Side-chain substitutions in a minibinder against a bacterial DUF4186 domain-containing protein

This site on a bacterial DUF4186 domain-containing protein posed a mixed chemical problem. Phenylalanine and methionine side chains lay among arginines and lysines, so a binder had to cover greasy surface while accommodating the positive charges beside it. All structures and all shifts in binding described here came from computation, and none was checked by experiment.

Target sequence: MPEEDLFTRLARSKFRSRFRLGPRERDYARAQGREVIAEHARAFISTRLAPEAPANDGRQTPMRGHPVFIAQHATACCCRGCLAKWHRIPQGQGLSGGEQNYVVGVLMRWLDREMTRTDT

Starting binder, 85 residues: GEEIYDEMSAEEFMRYLLRKQRKRGKVRKFLKKFARIFIAFNNLTEKDYKELGFGDIDEDDAIEMYDSLGPEKRKKMKKVLLKLV

Backbone model:
């Protein structure tokens, strides 16, 4: 049986649906270009989220600033607990390369949708 | 309140508090206070508060917002929320 699309599930969460790129994040993403933003996403995920016990000392992913941070909150990729609940990626071990690629793919899909929206 | 708050999951804890406030008819006031505490813990501005619509959250929002916090922030916020009930 096909599973429900992630973005359909996210759309039903009012909290997750509240996140949008503001003008500064949008301008930054445009100025850097998609490929640079994707490279930033890979770096953030590998260093901040992928470790078995992430080294950010329990600090939450920032909610503003870099476009990738906004995407992480919008897609529930902001912490290991959220990855377990929304993406079925269990806690207790580091993210595999495949899992990291999956997360980056989700982030870039959300960002692509945000950069093509016409009602901002 | 309950002596075993530390054994509750984030969702269980928030549902417990919301149930208590609902019995007292104070859910709307609690949600407004919760949203303000949440933005303070996340260093959000008044502009962010308005843009994200945090002045208009419901119980499901509050549960998900609390659950989204990292462990250290959740522990600190739990202490603040227990003073409100």
């Amino acid at each position: 049986m096909p599973e429900e699309d992630l973005f359909t599930r996210l759309a039903r969460s009012k909290f997750r649906s509240r996140f949008r790129l503001g003008p500064r994040e949008r301008d930054y993403a445009r100025a850097q270009g998609r490929e640079v933003i994707a490279e930033h996403a890979r770096a953030f995920i590998s260093t901040r989220l992928a470790p078995e016990a992430p080294a950010n000392d329990g600090r939450q992913t920032p909610m503003r600033g870099h476009p990738v941070f906004i995407a992480q909150h919008a897609t529930a990729c902001c912490c290991r607990g959220c990855l377990a609940k929304w993406h079925r990626i269990p806690q207790g071990q580091g993210l595999s390369g495949g899992e990291q690629n999956y997360v980056v793919g989700v982030l870039m899909r959300w960002l692509d949708r945000e950069m093509t929206r016409t009602d901002t | 309140g309950e002596e075993i708050y530390d054994e509750m999951s984030a969702e269980e804890f928030m549902r417990y508090l919301l149930r208590k406030q609902r019995k007292r008819g104070k859910v709307r006031k609690f949600l407004k206070k919760f949203a303000r505490i949440f933005i303070a813990f996340n260093n959000l501005t008044e502009k962010d508060y308005k843009e994200l619509g945090f002045g208009d959250i419901d119980e499901d929002d509050a549960i998900e917002m609390y659950d989204s916090l990292g462990p250290e922030k959740r522990k600190k916020m739990k202490k603040v929320l227990l003073k409100l009930v």

In the starting model, the binder met the target mainly through helices 3, 4 and 5 and the loops between them. Each round altered the best design so far, the incumbent, and was judged against it.

Round 1. The glutamate 64 to isoleucine variant showed far poorer predicted binding. From binder helix 5, the glutamate had hydrogen-bonded to the target's Ser13, lain against Phe15 and formed a salt bridge with Arg16. Isoleucine could offer neither polar interaction, which may explain why the variant found no reliable placement on the target.

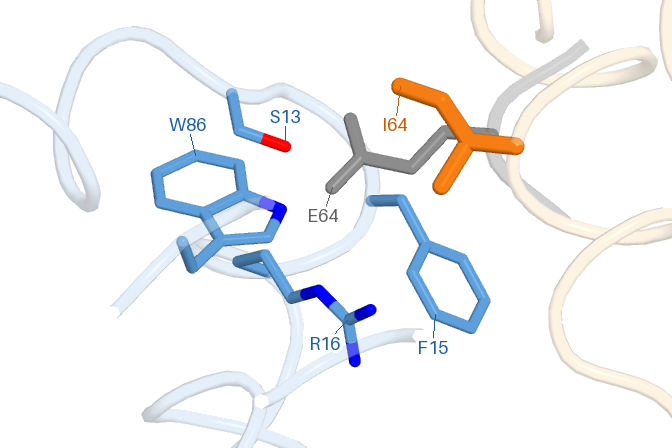
Glutamate 64 to isoleucine, with the old side chain gray, the new one orange, and target residues Ser13, Phe15, Arg16 and Trp86 blue. Here and below, any dashes link polar atoms that lie close in one sampled model; a bond that most other predictions lack is treated as absent in the text.

Round 2. As a result of changing leucine 52 to glutamate, predicted affinity decreased. The leucine, in helix 4, had rested on target Phe19 while its backbone hydrogen-bonded to target Arg18. The variant's binding mode was uncertain, but a carboxylate was presumably a poor replacement for hydrocarbon beside an aromatic ring.

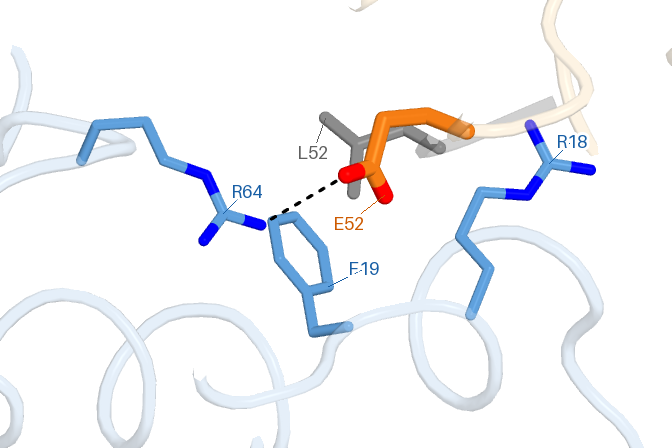
Leucine 52 to glutamate, with target Arg18, Phe19 and Arg64.

Round 3. With the incumbent as the baseline, glycine 53 to glutamine plus glutamate 64 to tryptophan sharply lowered computed affinity. The loop glycine had offered a backbone hydrogen bond to target Arg18, and the glutamate had engaged target Ser13, Phe15 and Arg16. No convincing complex emerged, and this round alone could not apportion the blame.

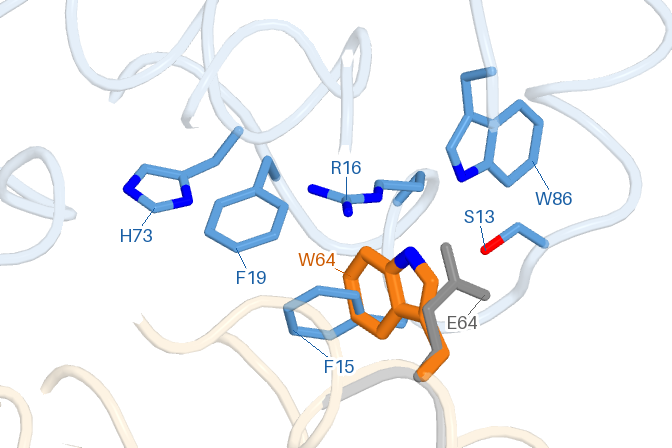
Glutamate 64 to tryptophan, with the variant laid onto the earlier pose beside target Ser13, Phe15, Arg16, Phe19, His73 and Trp86.

Round 4. Aspartate 48 to glutamate with glutamate 72 to lysine was likely a wash. In helix 4, Glu48 kept the salt bridge to target Arg64 and added one to Arg24, while Lys72 in helix 6 settled against target Gly58, previously only grazed. Binder residues 51 and 52 gained contacts too, but the backbone hydrogen bonds from positions 52 and 53 to target Arg18 disappeared, as did the bridge from binder Glu64 to target Arg16. Gains and losses apparently cancelled, and neither substitution was kept.

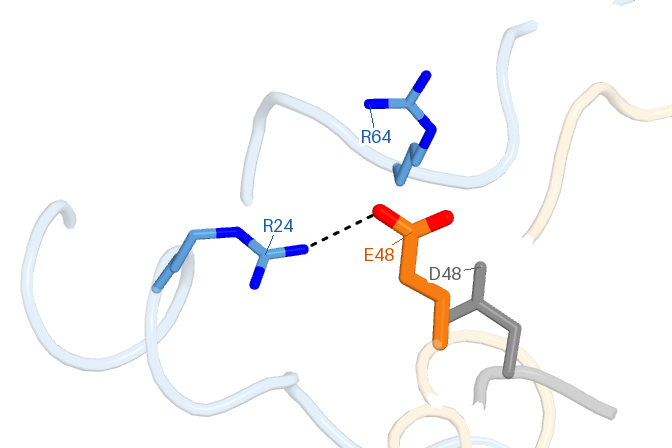
Aspartate 48 to glutamate, with target Arg24 and Arg64.

Round 5. Once methionine 65 was changed to asparagine, the modelled interaction was severely undermined. The methionine had reached from helix 5 to target Phe15, and without it the binder had no well-defined position. The shorter, polar amide probably could not reproduce the fit of a long, flexible side chain against that ring.

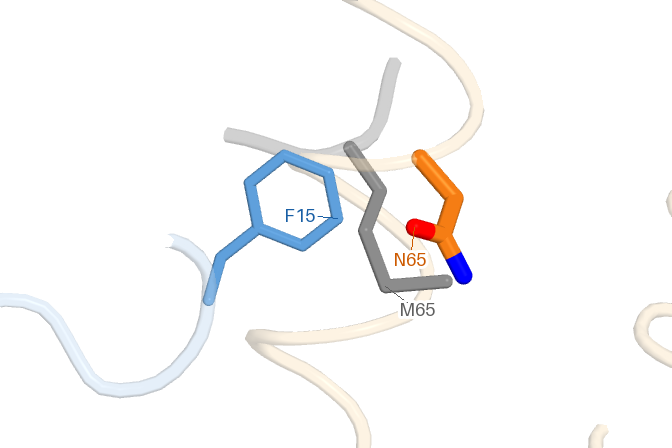
Methionine 65 to asparagine, with target Phe15.

Round 6. The variant combining leucine 44 to arginine and aspartate 56 to asparagine showed poorer predicted binding. Of these loop residues, Leu44 had leaned on target Met63, while Asp56 only skimmed target Arg18. Losing a nonpolar contact or making the binder more positive near a basic surface could each have hurt, but the complex was too uncertain to say which.

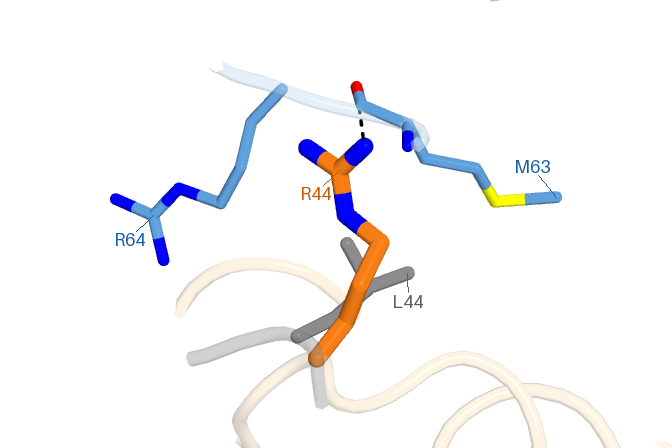
Leucine 44 to arginine, with target Met63 and Arg64.

Round 7. After leucine 69 was changed to threonine, computed affinity held. Either side chain at this loop position merely brushed target Gln60, so little seemed to depend on it. Binder Asp48 and Ser68 lost their packing against target Arg64 and Phe15, respectively, at no evident cost. The incumbent stayed.

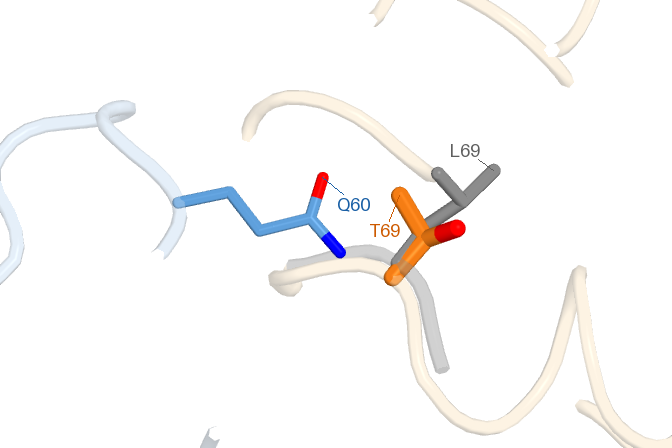
Leucine 69 to threonine, with target Gln60.

Round 8. Relative to the incumbent, glutamate 64 to leucine plus proline 71 to histidine greatly lowered predicted affinity. Pro71, in helix 6, had made no lasting contact with the target, whereas replacing Glu64 again removed the partner of target Ser13 and Arg16. The variant could not be placed with confidence. Position 64 was the likelier cause, although an effect of the histidine was not excluded.

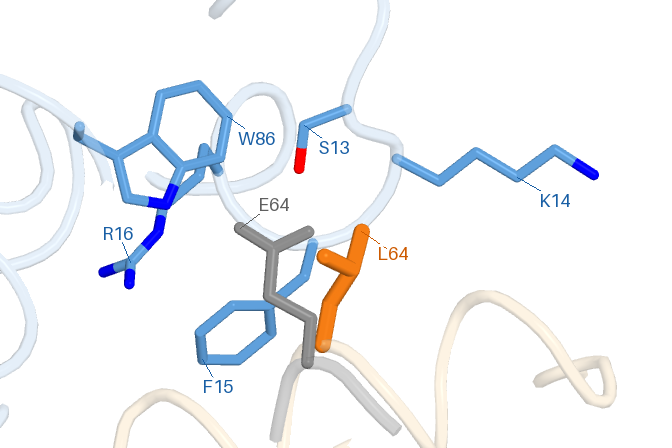
Glutamate 64 to leucine, with target Ser13, Lys14, Phe15, Arg16 and Trp86.

Round 9. Glutamate 64 to tryptophan, on its own, was likely a major setback. It gave no dependable bound arrangement, so this substitution sufficed for a loss like that in round 3. Aliphatic and aromatic replacements had now both fared badly, suggesting that nonpolar surface beside target Phe15 could not repay the lost bonds to Ser13 and Arg16.

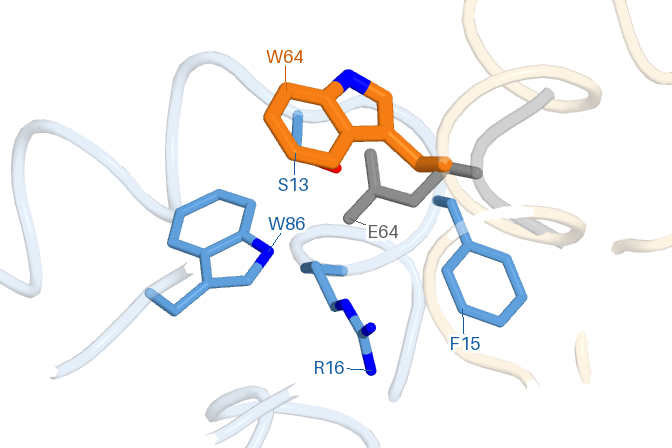
Glutamate 64 to tryptophan, with target Ser13, Phe15, Arg16 and Trp86.

Round 10. Once aspartate 61 was changed to glutamate, the modelled interaction was strengthened. The aspartate, in helix 5, had paired with target Arg18 and hydrogen-bonded to the backbone of Phe15. Glutamate gave up that hydrogen bond but kept Arg18, and it both lay against target Lys14 and formed a salt bridge with it. The extra methylene seemed to bring the same charge within reach of more of the basic patch. Although binder Ser68 slipped off target Phe15, this variant became the incumbent.

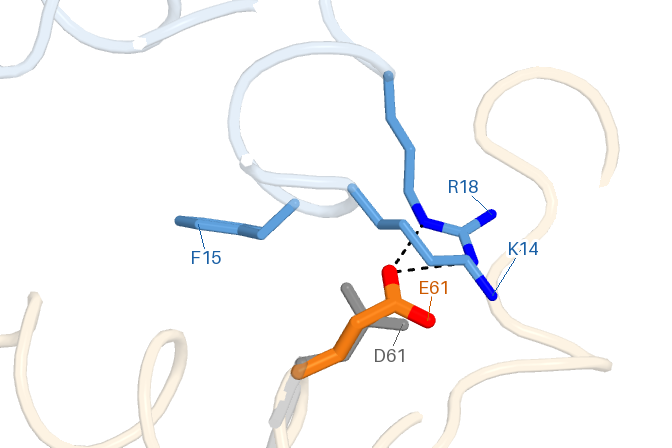
Aspartate 61 to glutamate, with target Lys14, Phe15 and Arg18.

Round 11. The leucine 52 to tyrosine variant showed better predicted binding. Tyrosine retained the leucine's contacts with target Arg18 and Phe19, added packing and a hydrogen bond with target Arg64, and hydrogen-bonded to the backbone of Met63. Binder Glu61 also came to rest on target Phe15. Unlike the glutamate of round 2, tyrosine plausibly preserved the nonpolar cover while carrying a polar tip to the target's loop. It was carried forward with Glu61.

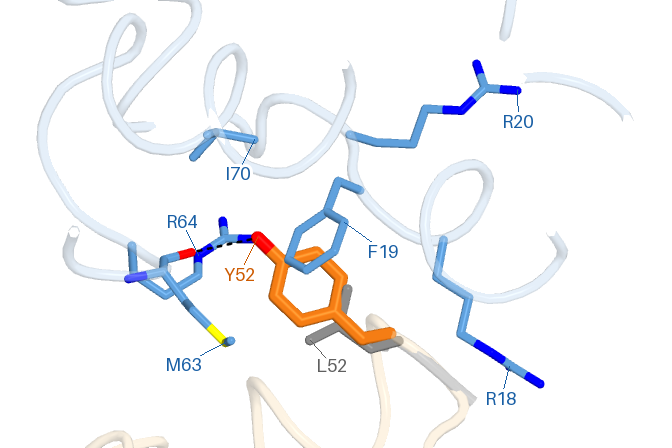
Leucine 52 to tyrosine, with target Arg18, Phe19, Arg20, Met63, Arg64 and Ile70.

Round 12. As a result of changing methionine 65 to leucine, computed affinity fell steeply. Leucine still touched target Phe15, but binder Phe38 lost its contact with that ring, binder Asn42 left target Met63, and binder Tyr52 no longer packed against target Arg18. The branched side chain may have changed how the whole binder sat. Taken with round 5, this suggested that methionine's shape mattered as well as its greasiness.

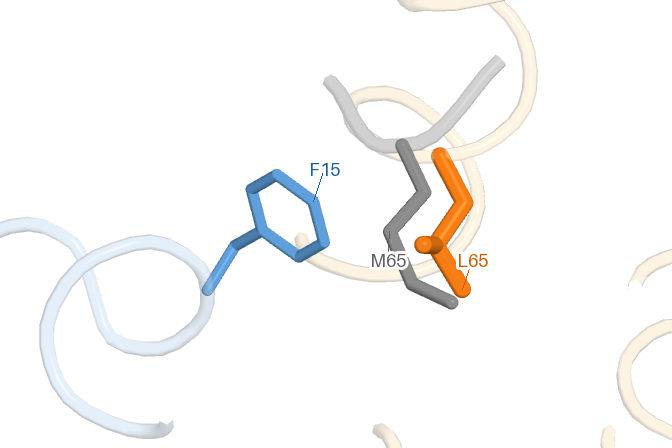
Methionine 65 to leucine, with target Phe15.

Round 13. Against the incumbent, tyrosine 52 to proline plus aspartate 58 to leucine lowered predicted affinity by a wide margin. Proline maintained none of the tyrosine's contacts and may have distorted helix 4. In the following loop, Leu58 replaced a salt bridge to target Lys14 with simple packing, and binder Asp56 lost its backbone hydrogen bond to target Arg18. Either substitution could have contributed.

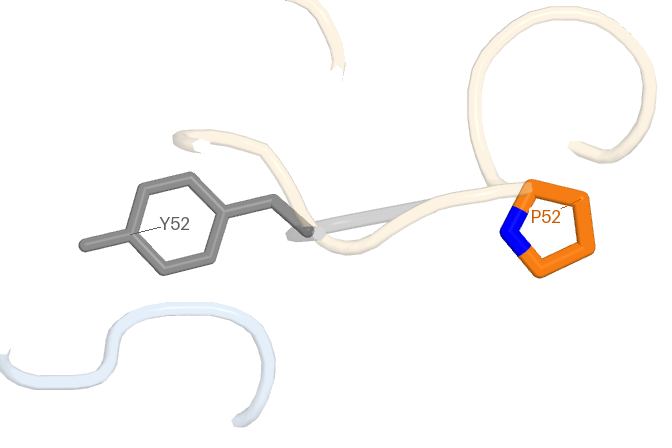
Tyrosine 52 to proline, with the old binder laid onto the new pose.

Round 14. Isoleucine 39 to alanine with glycine 55 to glutamate was likely an improvement. Neither position 39 in helix 3 nor position 55 in a loop touched the target consistently, before or after, so the contacts did not explain the result. Extra negative charge near a basic site might have helped, but neither substitution was tested alone. Both joined the incumbent.

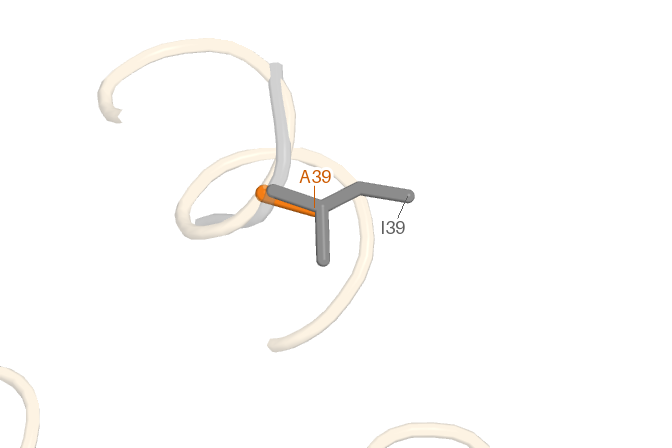
Isoleucine 39 to alanine, with no target residue near enough to be drawn.

Round 15. Once glycine 70 was changed to proline, the modelled interaction was preserved at about the incumbent's level. This loop residue traded a backbone hydrogen bond to target Gln60 for packing against the same residue. The exchange appeared roughly even, and the glycine was retained.

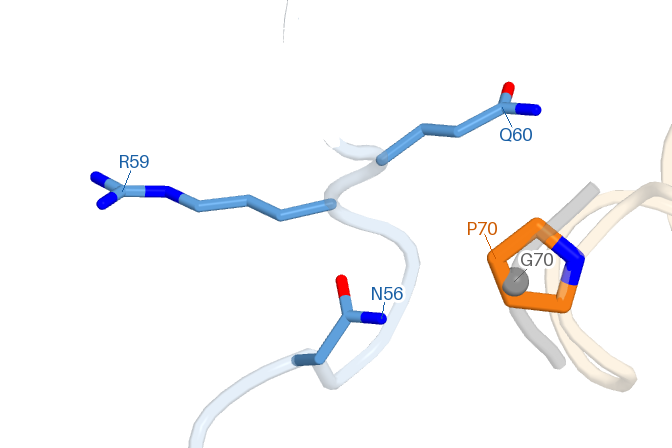
Glycine 70 to proline, with target Asn56, Arg59 and Gln60.

Round 16. The glycine 53 to tyrosine variant showed poorer predicted binding. The backbone hydrogen bond to target Arg18 survived and the ring added no contact, leaving no obvious cause at the interface. Perhaps the loop leaving helix 4 needed a conformation easier for glycine to adopt. The incumbent stood.

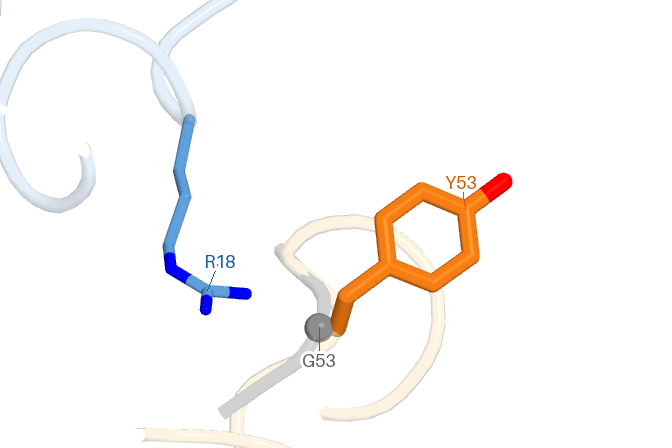
Glycine 53 to tyrosine, with target Arg18.

The best design overall was that of round 14, with far better predicted binding than the start. It carried isoleucine 39 to alanine, leucine 52 to tyrosine, glycine 55 to glutamate and aspartate 61 to glutamate.

Final sequence: GEEIYDEMSAEEFMRYLLRKQRKRGKVRKFLKKFARIFAAFNNLTEKDYKEYGFEDIDEDEAIEMYDSLGPEKRKKMKKVLLKLV

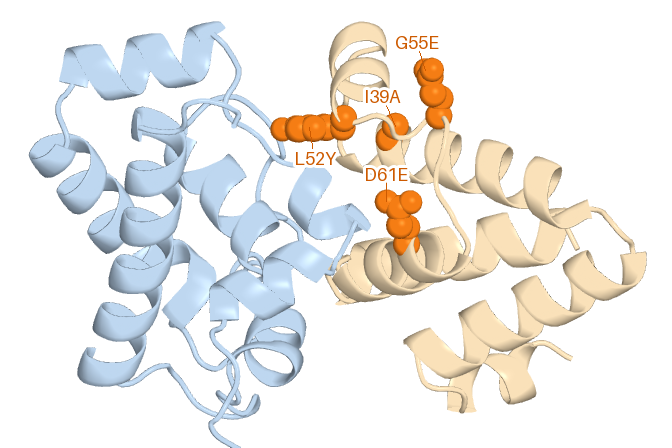
The whole final complex, with the target pale blue, the binder pale orange and the side chains that differ from the start as orange spheres.

For this target, the predictions favored a closely fitted nonpolar center bordered by acids. Binder Phe38, Phe54 and Met65 covered target Phe15, while binder Phe38, Asn42 and Leu44 met target Met63. Methionine was preferred at position 65, and tyrosine at 52, where it combined packing with hydrogen bonds to the target's Met63 and Arg64. Glutamate was favored at 64, facing target Ser13 and Arg16, and at 61, where in the final model it bridged to target Arg18 and lay against Lys14 and Phe15. Binder Asp48 and Glu51 paired with target Arg64, Asp58 with target Lys14, and Asp67 with target Lys85. Binder Ala39 and Glu55 were supported only as a pair.

The predictions disfavored hydrophobic replacements for Glu64, shorter or branched replacements for Met65, glutamate at 52 and a bulky residue in place of Gly53. Proline at 52, arginine at 44 and leucine at 58 were also suspect, though each was seen only alongside another substitution. The changes tried at binder positions 69 and 70 were tolerated but brought no predicted gain.